# Side-chain replacements in a minibinder against ribosomal protein uS9x

The target is the eukaryotic small ribosomal subunit protein uS9x: MATQPATESVQCFGRKKTAVAVTHCKRGSGLIKLNGCPIELFQPEILRFKIFEPVLLLGKHRFAGVNMRIRVNGGGHTSQVYAIRQSIAKALVAYYQKYVDEQSKKEIKDILVRYDRTLLVADPRRCEPKKFGGRGARSRYQKSYR

The starting binder has 76 residues: GEEEEDRVFAEHSELAFAALEEFFELMGMLEDDDFVVDIEELLGDDPDARALAERIRGIMAEVERRFAAIQAAAQQ

The predicted pose of the binder on its target:
């Protein structure tokens, strides 16, 4: 069974456009709070489903041992939701790597990547990005000039 | 308690947001739909980027320290 240090925790970030979310994930009972409020109370309800994607994909049992505190800043509602869901996914992966085991972390990571790699990797455009109409020899730096 | 931890996290989240914005500006990161937030992936050899990343880690470490102090006080 896991040790009982004073705190078992990790912190991660998520970003979509100008929206940035930070998550503190610690050992707990499965509570997830956004800006001080339980995330189950998030409005509007249709976007609540999007925030819960990591929980729905991985099952509540994988989250039952952690509590997460999330704060989000910037962007619009949709961008914030995407930033939040990314930070949740990254936080759980990091927690499992540090305090559980590598094999369980690998299972979680594989499930998330198979569903939507942007849950863990926020910039598919950095290396071999998806083709967009008009994409030339763009890099992240050159996109700022062009 | 929970209320005090919420306050601490809110305070340090503001510092983290400011530091992350500065980091993104230094690295020339775009405001496009898909972007990297994993600072370890972007550091490279730039000493200014490393200094900002270490500042961000320091903010995160301070959150952990203050949370531990709050929890220890609550158990007394």
């Amino acid at each position: 069974m896991a040790t009982q240090p004073a705190t078992e925790s990790v912190q991660c970030f998520g970003r979509k456009k100008t929206a940035v979310a930070v998550t503190h994930c610690k050992r707990g009972s499965g509570l997830i709070k956004l800006n001080g409020c339980p995330i189950e109370l998030f409005q509007p309800e249709i976007l609540r489903f999007k925030i819960f994607e990591p929980v729905l994909l991985l099952g509540k049992h994988r989250f039952a041992g952690v509590n997460m505190r999330i704060r989000v800043n910037g962007g619009g509602h949709t961008s914030q939701v995407y930033a939040i869901r990314q930070s949740i996914a990254k936080a759980l992966v990091a927690y499992y790597q540090k305090y559980v085991d590598e094999q369980s972390k690998k299972e979680i990571k594989d499930i998330l990547v198979r569903y939507d790699r942007t849950l863990l990797v926020a910039d598919p455009r950095r290396c071999e990005p998806k083709k967009f109409g008009g994409r030339g020899a763009r890099s992240r730096y050159q996109k700022s000039y062009r | 308690g929970e209320e005090e931890e919420d306050r601490v996290f809110a305070e340090h989240s503001e510092l983290a947001f400011a530091a992350l914005e500065e980091f993104f500006e230094l690295m020339g990161m775009l405001e496009d739909d898909d972007f990297v937030v994993d600072i370890e992936e972007l550091l490279g050899d730039d000493p200014d980027a490393r200094a900002l990343a270490e500042r961000i880690r320091g903010i995160m470490a301070e959150v952990e320290r203050r949370f531990a102090a709050i929890q220890a006080a609550a158990q007394q």

## The site

The site centres on the target's β-strands, where Phe13, Val20 and Val22 offer nonpolar surface amid many basic residues, including Arg15, Lys26, Lys33, Arg69 and Arg71. The binder has two helices, joined by loops and a short strand. Its first helix lays hydrophobic and acidic side chains across the site, while its second reaches target Ser9, Gln11 and His24.

All structures and outcomes described here are computed predictions, and none has been measured in an experiment. Each trial modifies the current lead, the best design so far, which is initially the starting binder.

## Trial 1: p.Phe24Glu

Binder Phe24, in the first helix, rests against target Arg15. With glutamate in its place, predicted affinity falls sharply, and the variant has no reliable modelled position on the target. Although glutamate could pair with arginine, a charge apparently cannot substitute for the ring's broad packing surface.

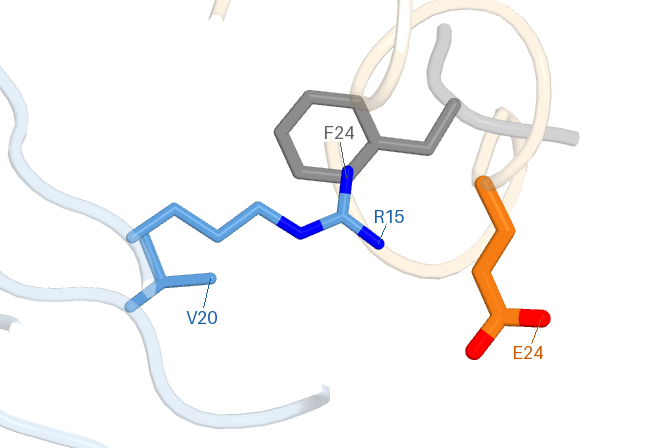
The p.Phe24Glu replacement beside target Arg15 and Val20, with the old side chain gray, the new one orange and target residues blue. The close-ups each come from a single predicted structure, whose polar contacts are dashed; the text counts only contacts that most of the models share.

## Trial 2: p.Phe9Asn

Binder Phe9, also in the first helix, spans target Val22, Thr23 and His24 on one strand and Arg69, Ile70 and Arg71 on another. Asparagine here is predicted to destabilize the complex greatly. No dependable binding mode emerges, probably because a small polar amide cannot cover this wide patch.

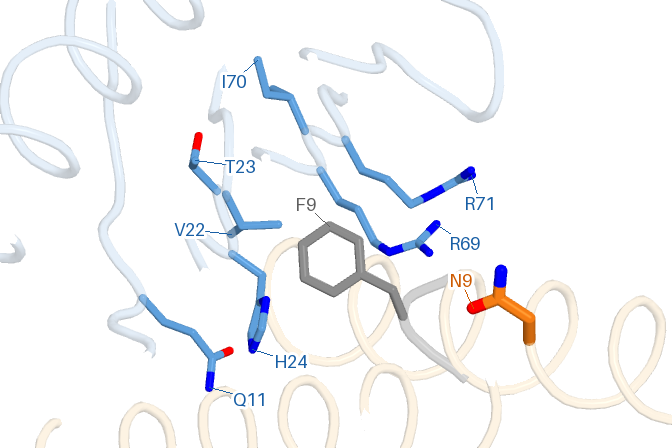
The p.Phe9Asn variant laid onto the lead's pose, near target Val22, His24, Arg69 and Arg71.

## Trial 3: p.Phe9Val

The same binder ring, lying across those target strands, now becomes valine. The modelled interaction gets much weaker, and the binder's placement is uncertain. Hydrophobicity alone seems insufficient: valine has little reach, and its β-branched shape is also less suited to a helix.

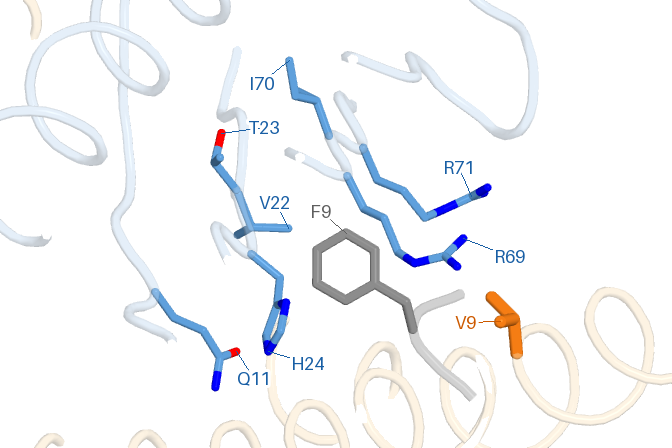
The p.Phe9Val variant laid onto the lead's pose, near target Val22, His24, Arg69 and Arg71.

## Trial 4: p.Ala10Tyr, p.Leu20Trp and p.Met29Glu

In the binder's first helix, Ala10 touches target Arg71 and Leu20 touches target Phe13, while loop residue Met29 grazes target Arg15. The triple replacement is far inferior by the score. Its contacts cannot be assigned with confidence. Two bulky rings may crowd the helix face, but their effects cannot be separated from that of the new loop charge.

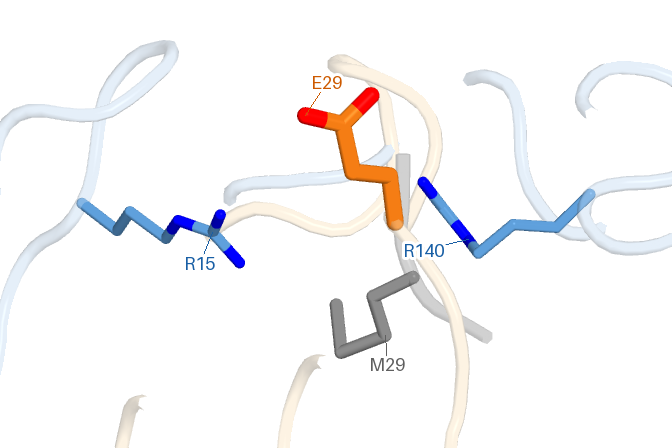
The p.Met29Glu replacement, superimposed on the lead's pose, with target Arg15 and Arg140.

## Trial 5: p.Glu5Lys, p.Glu31Lys and p.Asp33Thr

Binder Glu5 forms salt bridges with target Lys26 and Arg69. In the binder's loop, Glu31 lies against target Thr18, and Asp33 has no lasting partner. Predicted affinity is much lower after these replacements, and no trustworthy arrangement results. Removing three acids and adding two lysines plausibly works against so basic a site, though no single replacement can be blamed.

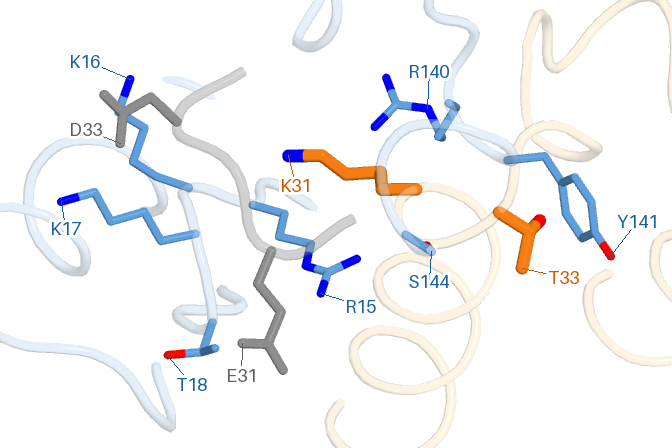
The p.Glu31Lys and p.Asp33Thr replacements, superimposed on the lead's pose, near target Arg15, Lys16, Lys17 and Thr18.

## Trial 6: p.Leu20Val, p.Val36Ala and p.Phe67Trp

Binder Leu20 contacts target Phe13, Val36 in the binder's strand makes no consistent contact, and Phe67 in its second helix leans on target His24 and Arg69. Together, the replacements are predicted to destabilize the complex. The resulting geometry is uncertain, so lost reach at position 20 and excess bulk at position 67 remain only possible causes.

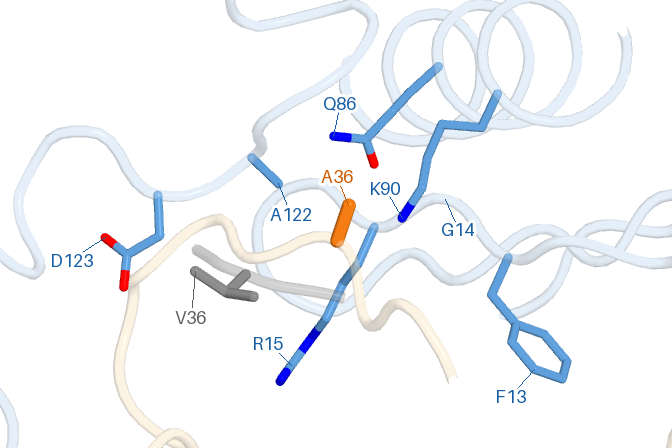
The p.Val36Ala replacement, overlaid on the lead's pose, with target Phe13, Gly14, Gln86 and Lys90.

## Trial 7: p.Met60Ser

Met60, in the binder's second helix, lies against target Gln11 and hydrogen-bonds to it through the backbone. With serine, the modelled interaction gets weaker, and the binder cannot be placed reliably. Serine keeps the same backbone groups, so the loss of methionine's long nonpolar side chain is the likelier cause.

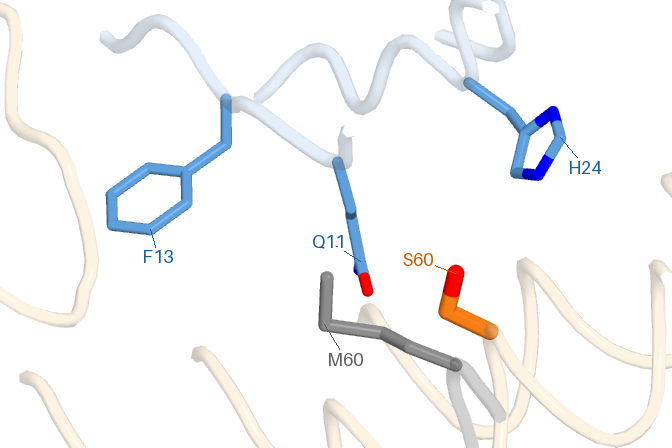
The p.Met60Ser replacement with target Gln11, Phe13 and His24.

## Trial 8: p.Phe67Asn

Binder Phe67, whose ring meets target His24 and Arg69, is now replaced on its own. Predicted affinity falls steeply. No convincing pose remains to inspect, but the result suggests that these flat target side chains favor an aromatic neighbour over a small amide.

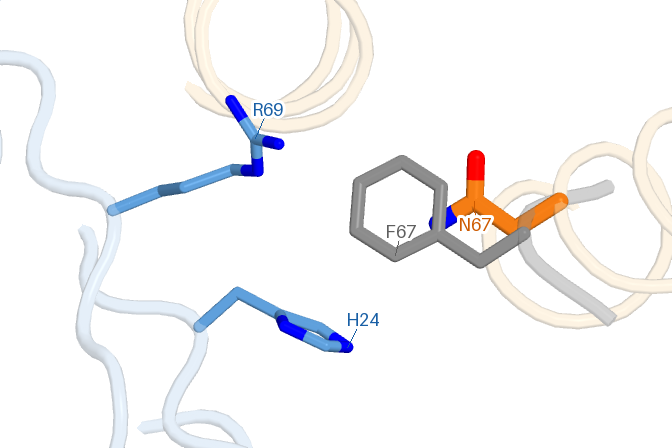
The p.Phe67Asn variant laid onto the lead's pose, beside target His24 and Arg69.

## Trial 9: p.Val37His

Val37, in the binder's strand, sits against target Phe13. Histidine leaves predicted affinity essentially unchanged and is not carried forward. It only brushes target Phe13 and Lys90, while binder Met60 gains contact with target Val22. Either valine's packing contributes little, or the gain elsewhere offsets its loss.

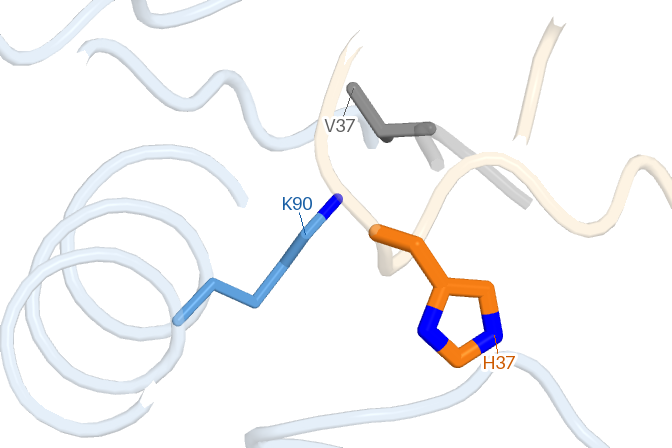
The p.Val37His replacement near target Lys90, with the old binder laid onto the new pose.

## Trial 10: p.Ser13Gln, p.Phe24Asp and p.Gly28Asp

Binder Ser13 touches target Arg71, binder Phe24 covers target Arg15, and Gly28 in the binder's loop has no regular partner. This combination is predicted to destabilize the complex severely, and its contacts are unresolved. As in trial 1, an acid replaces the ring at position 24. That could suffice to explain the result, although the other replacements may contribute.

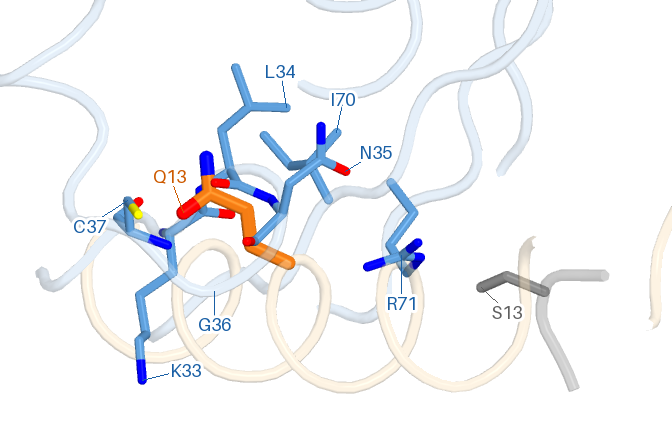
The p.Ser13Gln replacement, overlaid on the lead's pose, near target Lys33, Gly36 and Arg71.

## Trial 11: p.Leu30Gly

Leu30, in the loop after the binder's first helix, makes only glancing contact with target Arg15. With glycine, predicted affinity rises sharply, and this variant becomes the current lead.

The binder shifts on the target, and its Gly30 backbone hydrogen-bonds to target Arg15. Binder Phe35 gains a backbone-to-backbone hydrogen bond with the same arginine. Further away, binder Phe24 reaches target Val20, and the backbone of binder Glu2 bonds to target Arg69.

Glycine can adopt backbone angles that are costly for leucine. It probably lets the loop turn so that the adjoining strand settles against the target. Removing a side chain can thus add contacts well beyond the position changed.

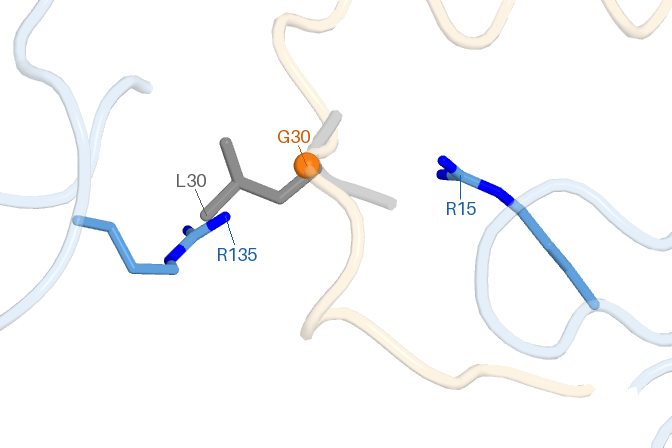
The p.Leu30Gly replacement near target Arg15 and Arg135, with the old binder laid onto the new pose.

## Trial 12: p.Ala10Asp, p.Leu20Met and p.Val36Phe

In the current lead, binder Ala10 and Leu20 touch target Arg71 and Phe13, respectively. Binder Val36 now nestles among target Gly14, Gln86, Lys90, Leu120 and Val121. The modelled interaction gets far weaker with the three replacements.

Binder Asp10 adds a salt bridge to target Arg71, and binder Met20 reaches both Phe13 and Val20 of the target. However, binder Phe36 merely skims target Lys90, the pose moves, and binder Asp34 loses its salt bridge to target Lys16. The ring may be too large for the space valine fills, though this trial does not isolate it. An added salt bridge does not guarantee a better interface overall.

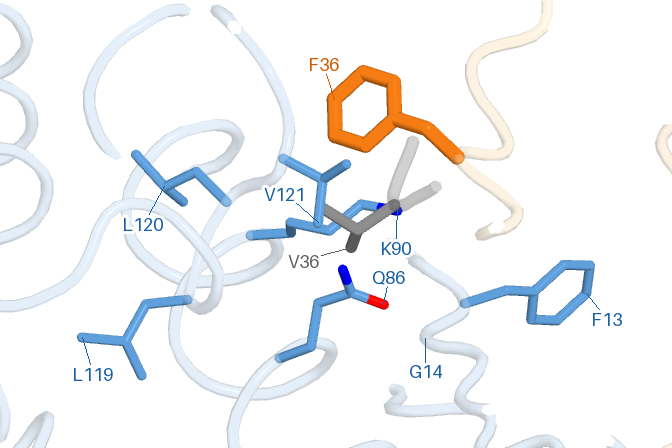
The p.Val36Phe replacement with target Gly14, Gln86, Lys90, Leu120 and Val121.

## Trial 13: p.Asp38Thr, p.Gly44Pro and p.Glu64Asp

Asp38, in the binder's strand, lightly touches target Gln11, Cys12, Lys90 and Ala94, and Gly44 in the following loop has no persistent contact. Glu64, in the binder's second helix, hydrogen-bonds to target Ser9, Gln11 and His24 and also rests on that histidine. The set is predicted to stabilize the complex, and all three replacements join p.Leu30Gly in the current lead.

Binder Thr38 fits against target Cys12 and Lys90, binder Pro44 grazes target Cys127, and the shorter Asp64 keeps glutamate's hydrogen-bond partners. Binder Phe67 gains target Lys26, while binder Glu2 gains target Leu31 but loses its salt bridge to target Arg69. Threonine suits strands and proline restricts loops, so the binder may hold its bound shape more readily. The credit belongs to the set as a whole.

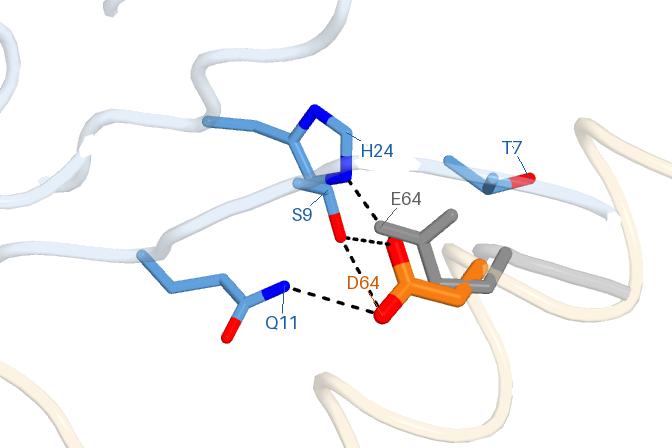
The p.Glu64Asp replacement with target Thr7, Ser9, Gln11 and His24.

## Trial 14: p.Asp46Met

Asp46, in a binder loop, lies against target Pro129. Predicted affinity stays about level with methionine, so the current lead is retained. The new side chain finds no stable partner, and the hydrogen bond from binder Gly30 to target Arg15 disappears. Neither contact seems decisive alone, which fits the idea that Gly30 acts mainly through loop shape.

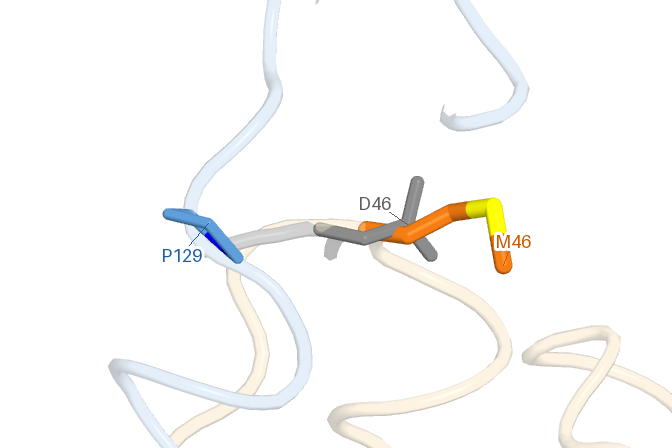
The p.Asp46Met replacement beside target Pro129.

## Trial 15: p.Phe9Trp

Binder Phe9 still spans target Val22 to His24 and Arg69 to Arg71. The tryptophan variant is comparable by the score, and phenylalanine stays. The indole covers most of the same patch, losing target Ile70 but hydrogen-bonding to the backbone of target Arg69. Binder Glu14 gains a salt bridge to target Arg71, while binder Ala10 and Met60 lose some packing. Taken with asparagine and valine, this suggests that position 9 needs a large aromatic face and accepts either ring.

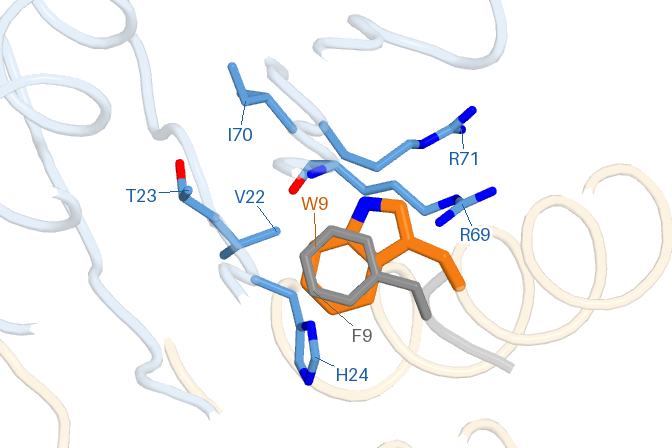
The p.Phe9Trp replacement with target Val22, Thr23, His24, Arg69, Ile70 and Arg71.

## Trial 16: p.Met27Lys, p.Val36Met and p.Glu41Asp

Met27, ending the binder's first helix, contacts target Cys127, Glu128 and Pro129. Binder Val36 meets target Gly14, Gln86 and Lys90, and binder Glu41 forms a salt bridge with that lysine. Predicted affinity is lower for this variant.

Neither Lys27 nor Asp41 of the binder keeps a steady hold on the target, whereas Met36 retains valine's partners and adds target Ser87. Binder Thr38 also loses contact with target Lys90. Lost nonpolar packing and an acid too short for its salt bridge are plausible causes, but their shares are unknown.

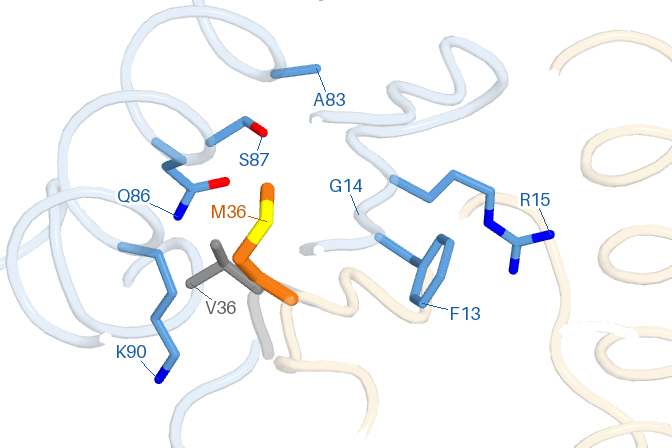
The p.Val36Met replacement with target Gly14, Gln86, Ser87 and Lys90.

## Trial 17: p.Glu31Val

Binder Glu31 rests on Thr18 in a target loop. With valine, the modelled interaction is about as strong as before, and the replacement is not kept. The binder shifts, leaving its Val31 in faint contact with target Arg15, Lys17 and Thr18. Glutamate therefore appears dispensable here.

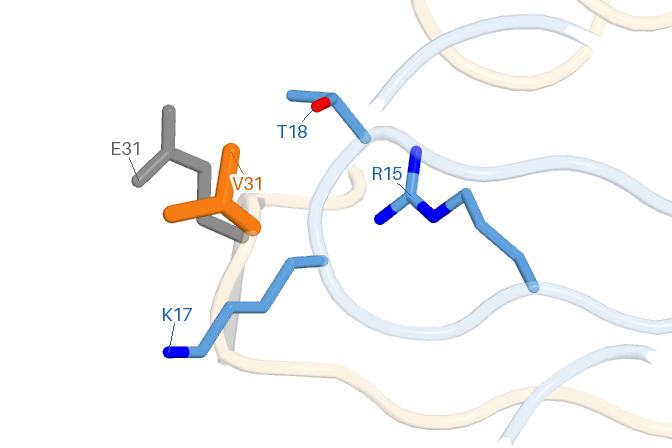
The p.Glu31Val replacement with target Arg15, Lys17 and Thr18.

## The final design

The best design of the series comes from trial 13 and carries p.Leu30Gly, p.Asp38Thr, p.Gly44Pro and p.Glu64Asp. Its predicted affinity is far higher than that of the starting binder, and its interface is modelled with confidence.

Its sequence is: GEEEEDRVFAEHSELAFAALEEFFELMGMGEDDDFVVTIEELLPDDPDARALAERIRGIMAEVDRRFAAIQAAAQQ

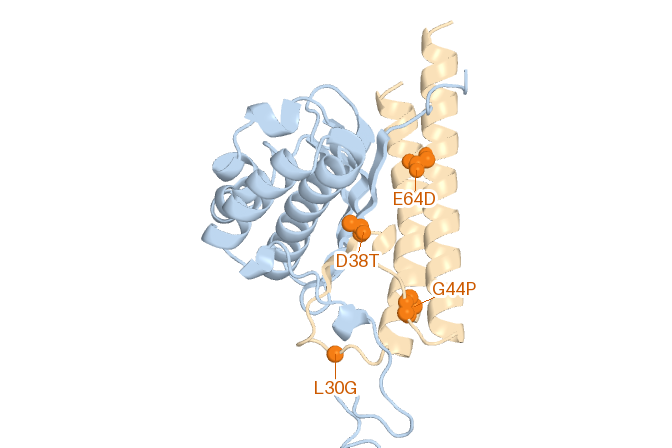
The whole final complex, with the target pale blue, the binder pale orange and side chains that differ from the start as orange spheres.

## What this target wants from a binder

The predictions favor aromatic side chains at binder positions 9, 24 and 67. Phenylalanine or tryptophan at 9 spans the target strands, Phe24 covers target Arg15 and Val20, and Phe67 meets target His24, Lys26 and Arg69. A long nonpolar residue at 60 suits target Gln11, Phe13 and Val22. Binder Phe17 also packs broadly, although no trial varies it.

They also favor glycine at binder position 30, with a segment whose backbone pairs with the target's: binder Phe35, Val37 and Ile39 bond to target Arg15, Phe13 and Gln11, respectively. Compact Val36 fits alongside, and binder Thr38, Pro44 and Asp64 are favored as a group. Acids at binder positions 2, 5, 6, 34, 40 and 41 complement the target's lysines and arginines.

The clearest things to avoid, according to the predictions, are small or polar replacements for the aromatic anchors and serine at position 60. Combined replacements argue, less directly, against turning binder acids into lysines, placing a ring at 36, or giving up the contacts of Met27 and Glu41.